The binder covered a largely helical surface of the sigma factor for late transcription from a Saprospirales bacterium, whose sequence here may represent a single domain. Aromatic and aliphatic side chains lined this surface, with lysines and arginines around its edges. All structures were computed, and every statement about binding was inferred from them rather than measured.

Target sequence: MAKRAKKNYVNNADFLEALIQYKKLCVEAEDAGDEKPRCPDYIGKCIYQIATRLATKPNFSGYSYKDDMISDGIENCLLYMGNFNPEKSQNPFAYFTQIIWFAFLRRIQKEKKQMYIRFKSSQQMIATGGTYAGGEDVTLNLTTSADYMNSFVQDYEDKIARDKAKKKNADEEVDIQEVIDEIDEK

Starting binder, 65 residues: QLTFIEAMIKKYGGPEFEPLLKQFEKFLFDLVKDDDDDDDDDEEYKKLIKEFFKQLYEEVKEILQ

The predicted pose of the binder on its target:
Amino acid sequence: MAKRAKKNYVNNADFLEALIQYKKLCVEAEDAGDEKPRCPDYIGKCIYQIATRLATKPNFSGYSYKDDMISDGIENCLLYMGNFNPEKSQNPFAYFTQIIWFAFLRRIQKEKKQMYIRFKSSQQMIATGGTYAGGEDVTLNLTTSADYMNSFVQDYEDKIARDKAKKKNADEEVDIQEVIDEIDEK
Amino acid sequence: QLTFIEAMIKKYGGPEFEPLLKQFEKFLFDLVKDDDDDDDDDEEYKKLIKEFFKQLYEEVKEILQ
């Protein structure tokens, strides 16, 4: 029996057994032409526990959209749960942690891209002096917000340039903390 | 329905996905390694993690053929 529950994660053996039983019920329902059974509460609890505890790790903490990250992770776990094969793998913890880890990464990348788009548009509006009818345009976000916006835009564009260079040098490993931190606040 | 790995390879492309997998592997082993408890149970868990990634990399290789 694994002791991973003492490290704020799930008991792998109990989680595996629950997944085996749920898969059996799903197969029986399909064979009978019945509706797929609901995901058992215990399996949902395990997935939720992995997602919430992974969100506390330094790589993933401190984002205002943490709840969206957790929801994405859980949603993807439910989407790919049927593909877990207990005959091939005795490690459901690793399987679902993988899914959640990539869901978090994708959410962070999506949010940073959306922020970049908004900031780049604002930057271009300021550079052209605005076009609003009735007078001179001035943004409400004065010097401090403009500095943050410009730094964010520059950091994002620098990351894109580095990623293009790393693609040419395919032997370099990508550091997940580097991906997260390059656009991060200081 | 695509498997998780097939979906990720479709999303990122094979060359871009493989380095991310290696980062996840390092992350998961670091979670186990950063433990102030007895190492006996950790060796069994590390073995399970190694077996998981062996199978995962075989799946990636098969998809990229």
């Amino acid at each position: 029996m694994a002791k991973r529950a003492k490290k704020n994660y799930v008991n792998n053996a109990d989680f595996l057994e629950a997944l085996i039983q749920y898969k059996k019920l799903c197969v029986e329902a399909e064979d009978a032409g019945d509706e797929k059974p609901r995901c058992p509460d215990y399996i949902g609890k395990c997935i939720y526990q992995i997602a919430t505890r992974l969100a506390t790790k330094p790589n993933f903490s401190g984002y205002s959209y943490k709840d969206d990250m957790i929801s994405d992770g859980i949603e993807n776990c439910l989407l790919y749960m049927g593909n877990f094969n207990p005959e091939k793998s005795q490690n459901p913890f690793a399987y679902f942690t993988q899914i959640i880890w990539f869901a978090f990464l994708r959410r962070i990348q999506k949010e940073k891209k959306q922020m970049y788009i908004r900031f780049k548009s604002s930057q271009q509006m300021i550079a052209t002096g605005g076009t609003y009818a009735g007078g001179e345009d001035v943004t409400l976000n004065l010097t401090t917000s403009a500095d943050y916006m410009n730094s964010f835009v520059q950091d994002y564009e620098d990351k894109i340039a580095r990623d293009k260079a790393k693609k040419k040098n395919a032997d370099e490993e990508v550091d997940i903390q580097e991906v997260i931190d390059e656009i991060d606040e200081k | 329905q695509l498997t998780f790995i097939e979906a990720m390879i479709k999303k990122y492309g094979g060359p871009e996905f493989e380095p991310l997998l290696k980062q996840f592997e390092k992350f998961l082993f670091d979670l186990v390694k950063d433990d102030d408890d007895d190492d006996d149970d950790d060796e069994e868990y590390k073995k399970l993690i190694k077996e998981f990634f062996k199978q995962l990399y075989e799946e990636v290789k098969e998809i990229l053929q």

The binder had three helices. From the first, Phe4 lay against the target's Tyr80, Gln98, Ile99 and Phe102, while Met8 and Tyr12 reached Arg106. From the second, Phe17, Leu20 and Leu21 gathered around target Phe102, and Phe24 and Phe27 met Trp101. The third laid Phe52 against target Ala94 and Tyr95. This design was the first parent sequence, and each mutant was compared with the parent current at the time.

The mutant carrying F4M, L20M and F24N was predicted to bind far more weakly. Binder Phe4 had sat between target Tyr80 and Phe102, Leu20 against Phe102 and Leu105, and Phe24 against Thr97, Gln98 and Trp101. Afterwards the binder could not be placed reliably. Exchanging two rings for a flexible methionine and a small, polar asparagine probably removed much of the hydrophobic fit, although the blame could not be divided among the three replacements.

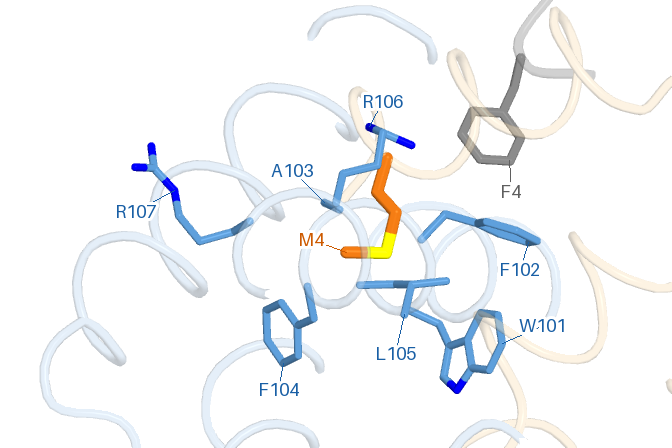
F4M near target Trp101, Phe102 and Arg106, with the mutant laid onto the parent's pose, the old side chain in gray, the new one in orange and target residues in blue. Dashes in these pictures mark polar contacts in a single prediction; only those that persist from model to model count as bonds in the text.

L56F brought a large predicted loss. Leu56, in the binder's third helix, had only grazed target Gln98, yet with phenylalanine there the model settled on no dependable arrangement. So light a contact did not explain the result. The larger ring may have crowded the binder's own helices.

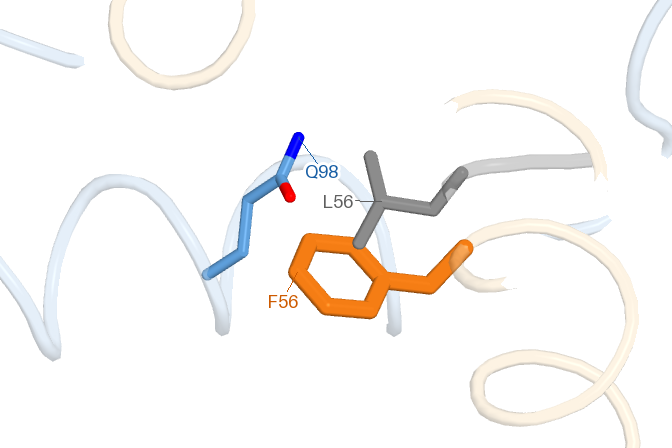
L56F with target Gln98.

With Q55N, predicted binding was essentially unchanged. Gln55, also in the third helix, had rested against Lys88 in a target loop, and the shorter asparagine hydrogen-bonded to that residue's backbone. One modest contact seemed to have been traded for another, and the parent sequence was kept.

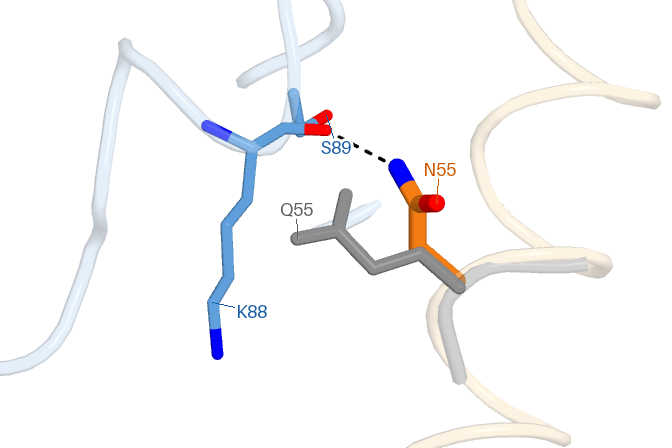
Q55N beside target Lys88 and Ser89.

F4Q made the modelled interaction much weaker. The binder's ring had fitted among target Tyr80, Gln98, Ile99 and Phe102, and the glutamine mutant had no trustworthy bound position. A polar amide is costly to bury and cannot reproduce a broad aromatic face. This single replacement suggested that Phe4 was an anchor, consistent with the earlier mutant that had methionine here.

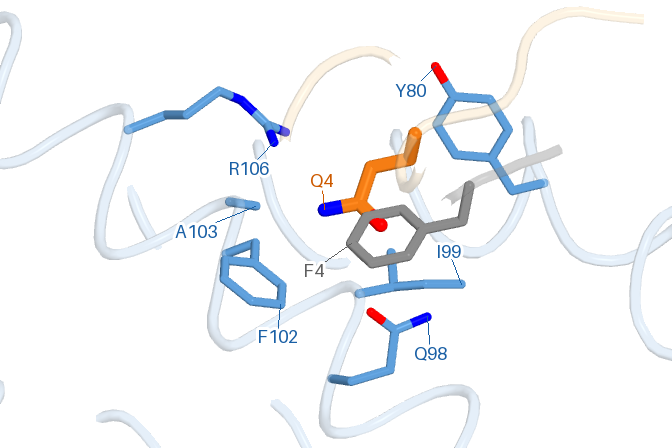
F4Q among target Tyr80, Gln98, Ile99 and Phe102.

Predicted affinity decreased sharply with Y12D. Tyr12, in the binder's first helix, had leaned on target Arg106 and hydrogen-bonded to Gln109. Aspartate formed a salt bridge with Arg106 but gave up the bond to Gln109, and binder Leu28 also lost contact with target Phe93. An exposed charge pair competes with water, and this one apparently could not make up for the tyrosine's surface and reach.

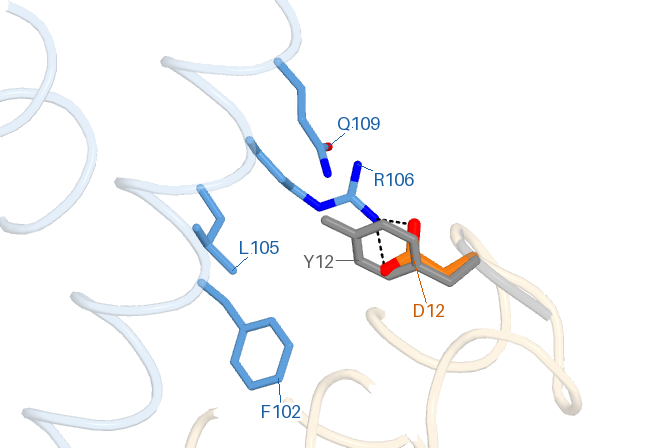
Y12D with target Phe102, Arg106 and Gln109.

Combining L2W, E16D and Y45V greatly reduced predicted binding. Binder Leu2 had made a backbone hydrogen bond to target Asn83, whereas tryptophan merely brushed Tyr95 and Gln98. Shortening Glu16 to aspartate ended a faint contact with target Lys167. Tyr45 had skimmed target Arg4 and Asn12, and valine skimmed Asn8 instead. The whole binder also moved on the target. Losing the hydrogen bond may have contributed, but no replacement could be singled out.

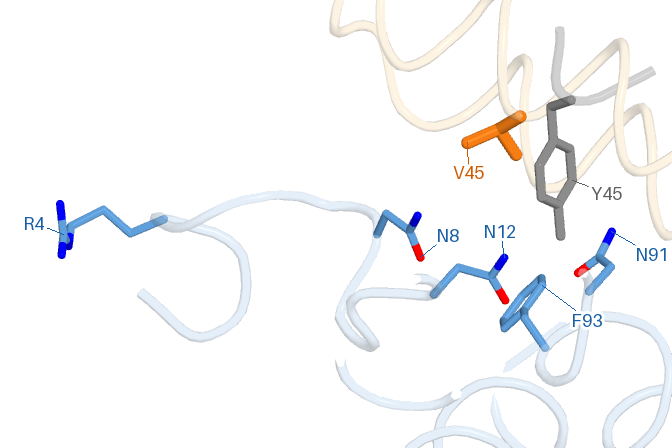
Y45V near target Arg4, Asn8, Asn12 and Phe93.

The L20I mutant showed a large predicted loss. In the binder's second helix, Leu20 had touched target Phe102 and Leu105. Isoleucine kept Phe102 but met Trp101 in place of Leu105. The two side chains have the same size and similar hydrophobicity, so shape was the likely cause: isoleucine branches next to the backbone, which redirects its bulk and suits a helix less well.

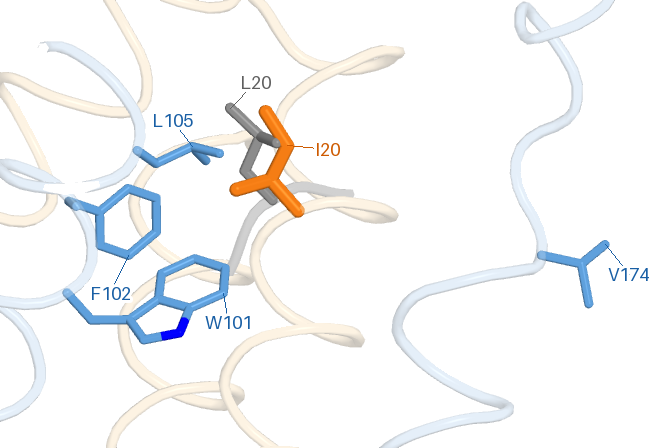
L20I against target Trp101, Phe102 and Leu105.

For Y12T, the modelled interaction became far weaker. The binder's tyrosine had spanned target Arg106 and Gln109, and with threonine no reliable complex emerged. Threonine retains a hydroxyl but holds it close to the backbone. Together with the aspartate result, this suggested that the position needed a long side chain with a broad face, and that polarity alone was insufficient.

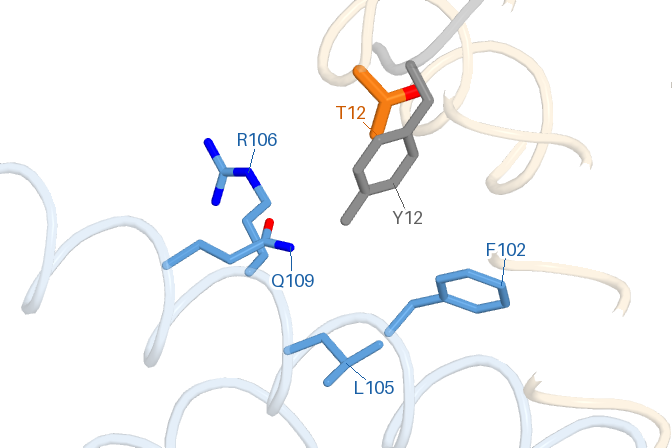
Y12T near target Phe102, Arg106 and Gln109.

F24L was predicted to bind much more weakly. Phe24, in the middle of the binder's second helix, had covered target Thr97, Gln98 and Trp101, of which leucine retained only Trp101. The binder sat differently, with its Ala7 parting from target Tyr80 and its Leu28 from Phe93. Leucine preserved the hydrophobic character, so the ring's size and flatness probably helped to seat the entire interface.

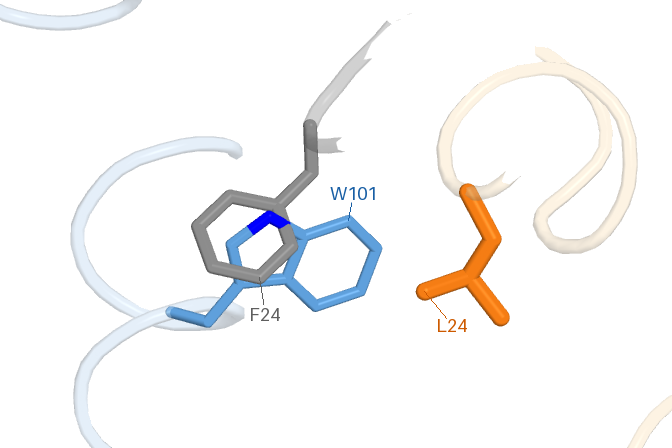
F24L beside target Trp101, with the earlier binder laid onto the new pose.

K11Y produced a predicted gain. Lys11, in the binder's first helix, had made only glancing contact with target Arg106, whereas tyrosine settled against it. The replacement removed a positive charge next to the arginine and supplied a ring, a good partner for both its aliphatic stem and its flat guanidinium group. Either effect could have helped. This mutant became the parent sequence.

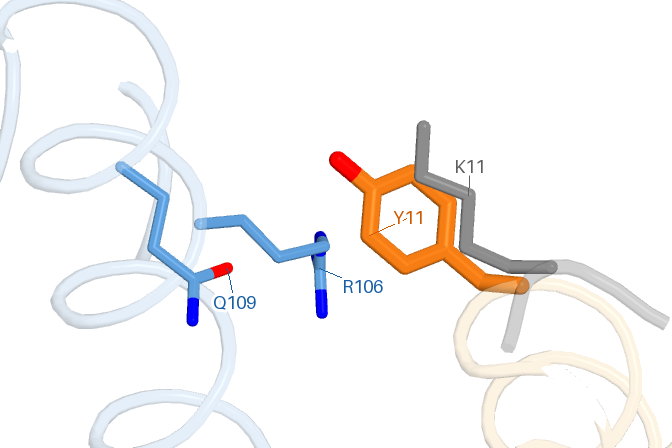
K11Y with target Arg106 and Gln109.

Q55G left predicted affinity about where it was. In this parent, binder Gln55 lightly touched target Lys88 and Ser89, and glycine made no lasting contact. Since both asparagine and glycine were tolerated, the side chain here appeared to contribute little. The replacement was not carried forward.

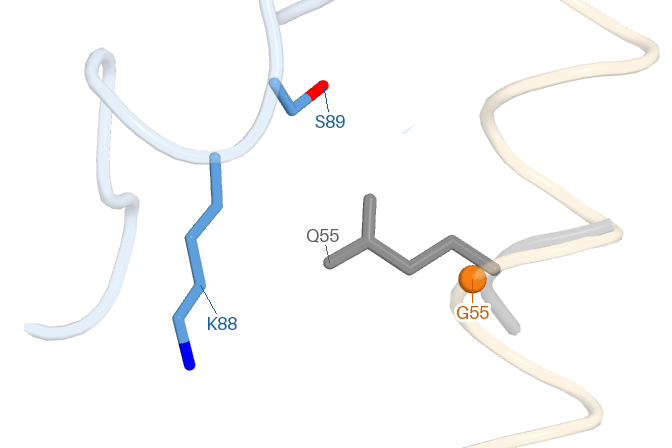
Q55G next to target Lys88 and Ser89.

With L31V, D37E and D42R together, predicted binding was severely reduced. Leu31, late in the binder's second helix, had lain against target Tyr9 and Lys57, and the shorter valine reached only Tyr9. Glutamate at loop position 37 lost the aspartate's slight contact with target Lys3, while neither residue at position 42 engaged the target consistently. The binder was displaced, losing the Leu2 backbone bond to target Asn83 and the contacts of its Phe17 and Leu20 with Phe102. Shortening Leu31 was a plausible cause, but it was not tested alone.

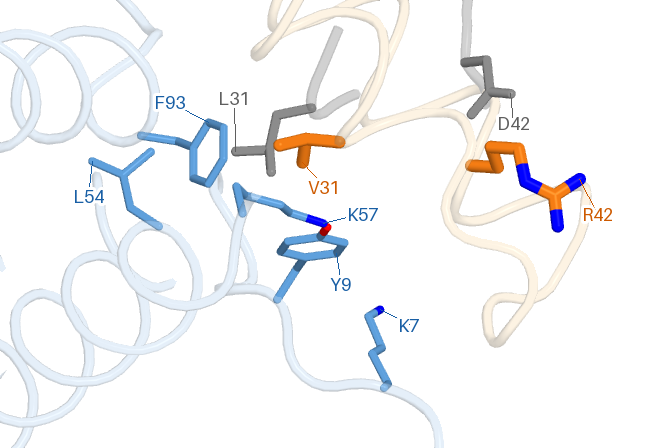
L31V and D42R with target Lys7, Tyr9, Lys57 and Phe93.

Predicted affinity increased for the mutant with A7S, E18V and Y45E. Serine at binder position 7 kept the alanine's contact with target Tyr80 and added a hydrogen bond to it. Glu18 had had no regular partner, whereas valine lightly touched target Val179 and Ile183. Glutamate at position 45 gave up the tyrosine's contacts with target Asn12 and Phe93 and lay at the fringe of Lys7. Binder Phe24 also gained contact with target Phe102. The new hydrogen bond, the small hydrophobic contact and an acid near a basic segment were all possible contributors, and none was isolated. All three replacements entered the parent sequence.

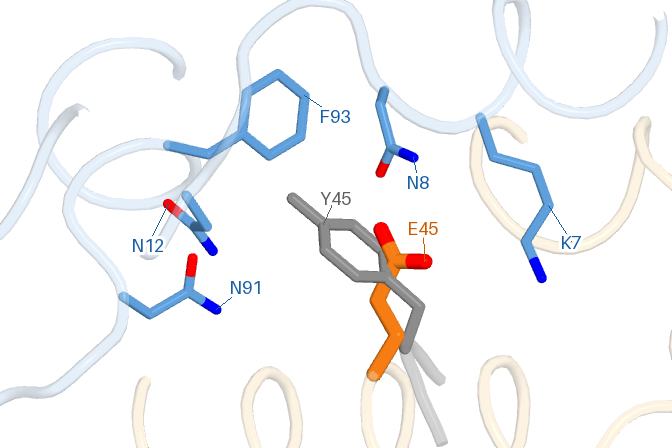
Y45E near target Lys7, Asn12 and Phe93.

The set D35W, D36V and D42R made no appreciable difference to predicted binding. Asp35, at the end of the binder's second helix, had adjoined target Lys6 and Lys7, and tryptophan lay instead against Tyr9, Arg53 and Phe93. Valine at loop position 36 reached Tyr9, where aspartate had had no partner. Arginine at 42 forfeited a salt bridge to target Lys7. Elsewhere, binder Leu28 gained target Thr97, Leu31 exchanged Phe93 for Leu54, Asp34 paired with Lys57, and Phe52 lost Gln98. Gains and losses may have cancelled, and the parent sequence stayed. D42R was thus tolerable, at least in this combination.

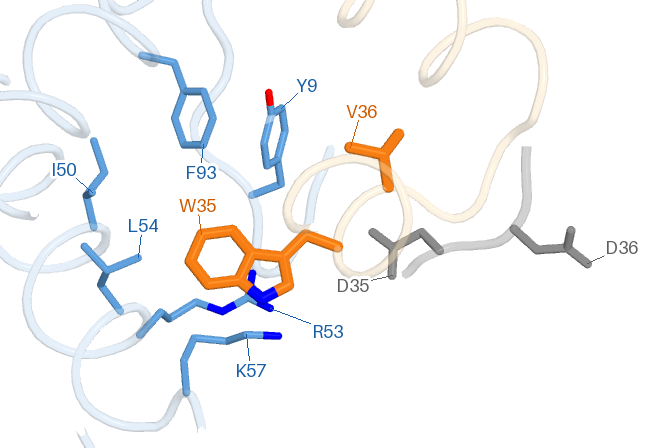
D35W and D36V with target Tyr9, Arg53 and Phe93, the earlier binder laid onto the new pose.

On its own, D35W also left the modelled interaction about as strong as before. The tryptophan met target Lys7, Tyr9 and Phe93, where aspartate had met Lys6 and Lys7. Binder Gln1 gained a hydrogen bond to the backbone of target Leu79, but binder Leu31 again lost Phe93. The ring may simply have taken over a neighbor's contact while removing a favorable charge. It was not retained.

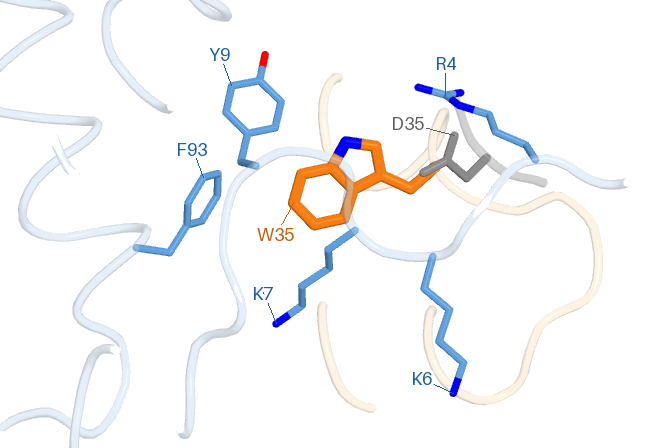
D35W among target Lys6, Lys7, Tyr9 and Phe93.

D41E yielded neither a predicted gain nor a loss. Asp41, at the start of the binder's third helix, had been in marginal contact with target Arg4 and Lys7, and glutamate held on to neither. Farther away, binder Lys61 came against target Ile183. Keeping the charge at such a peripheral position probably altered little, and the parent sequence was kept.

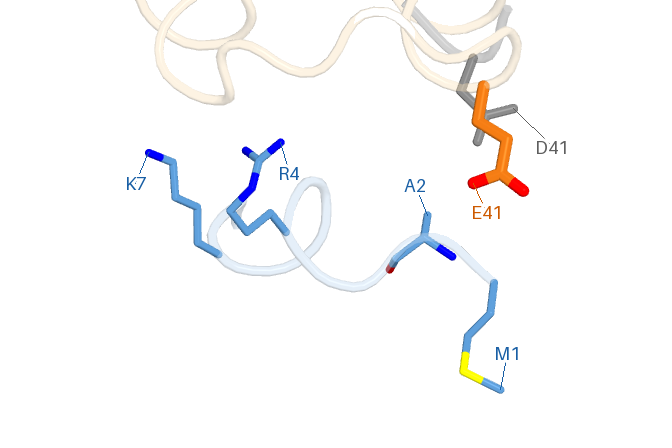
D41E near target Arg4 and Lys7.

The best design was the parent sequence carrying A7S, K11Y, E18V and Y45E. It was predicted to bind far more tightly than the starting binder, and its interface was modelled with confidence.

Final binder: QLTFIESMIKYYGGPEFVPLLKQFEKFLFDLVKDDDDDDDDDEEEKKLIKEFFKQLYEEVKEILQ

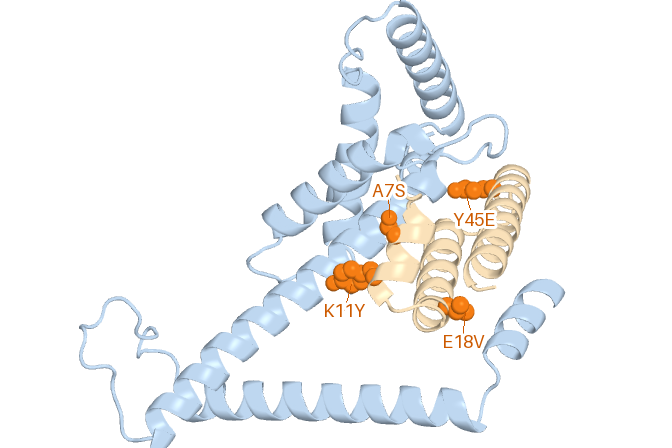
The whole final complex, with the target in pale blue, the binder in pale orange and side chains that differ from the start as orange spheres.

For this target, the predictions favored a closely fitted hydrophobic center over the helix bearing Gln98, Trp101 and Phe102. On the binder, that meant phenylalanine at positions 4 and 24 and leucine at 20, with Met8, Phe17, Leu21, Phe27, Leu28, Leu31 and Phe52 completing the modelled surface. Around target Arg106 and Gln109, tyrosines were favored at binder positions 11 and 12. Serine at 7 offered a hydrogen bond to target Tyr80, though it was only tested alongside Val18 and Glu45. Binder Asp39 and Asp42 paired with target Arg4 and Lys7, and binder Lys61 with target Asp184, but the tested peripheral positions 35, 41 and 55 tolerated change without predicted benefit. The predictions argued against a polar residue at binder position 4, a smaller one at 24, branching near the backbone at 20, short polar residues at 12 even when they made a salt bridge, and a bulky ring in place of Leu56.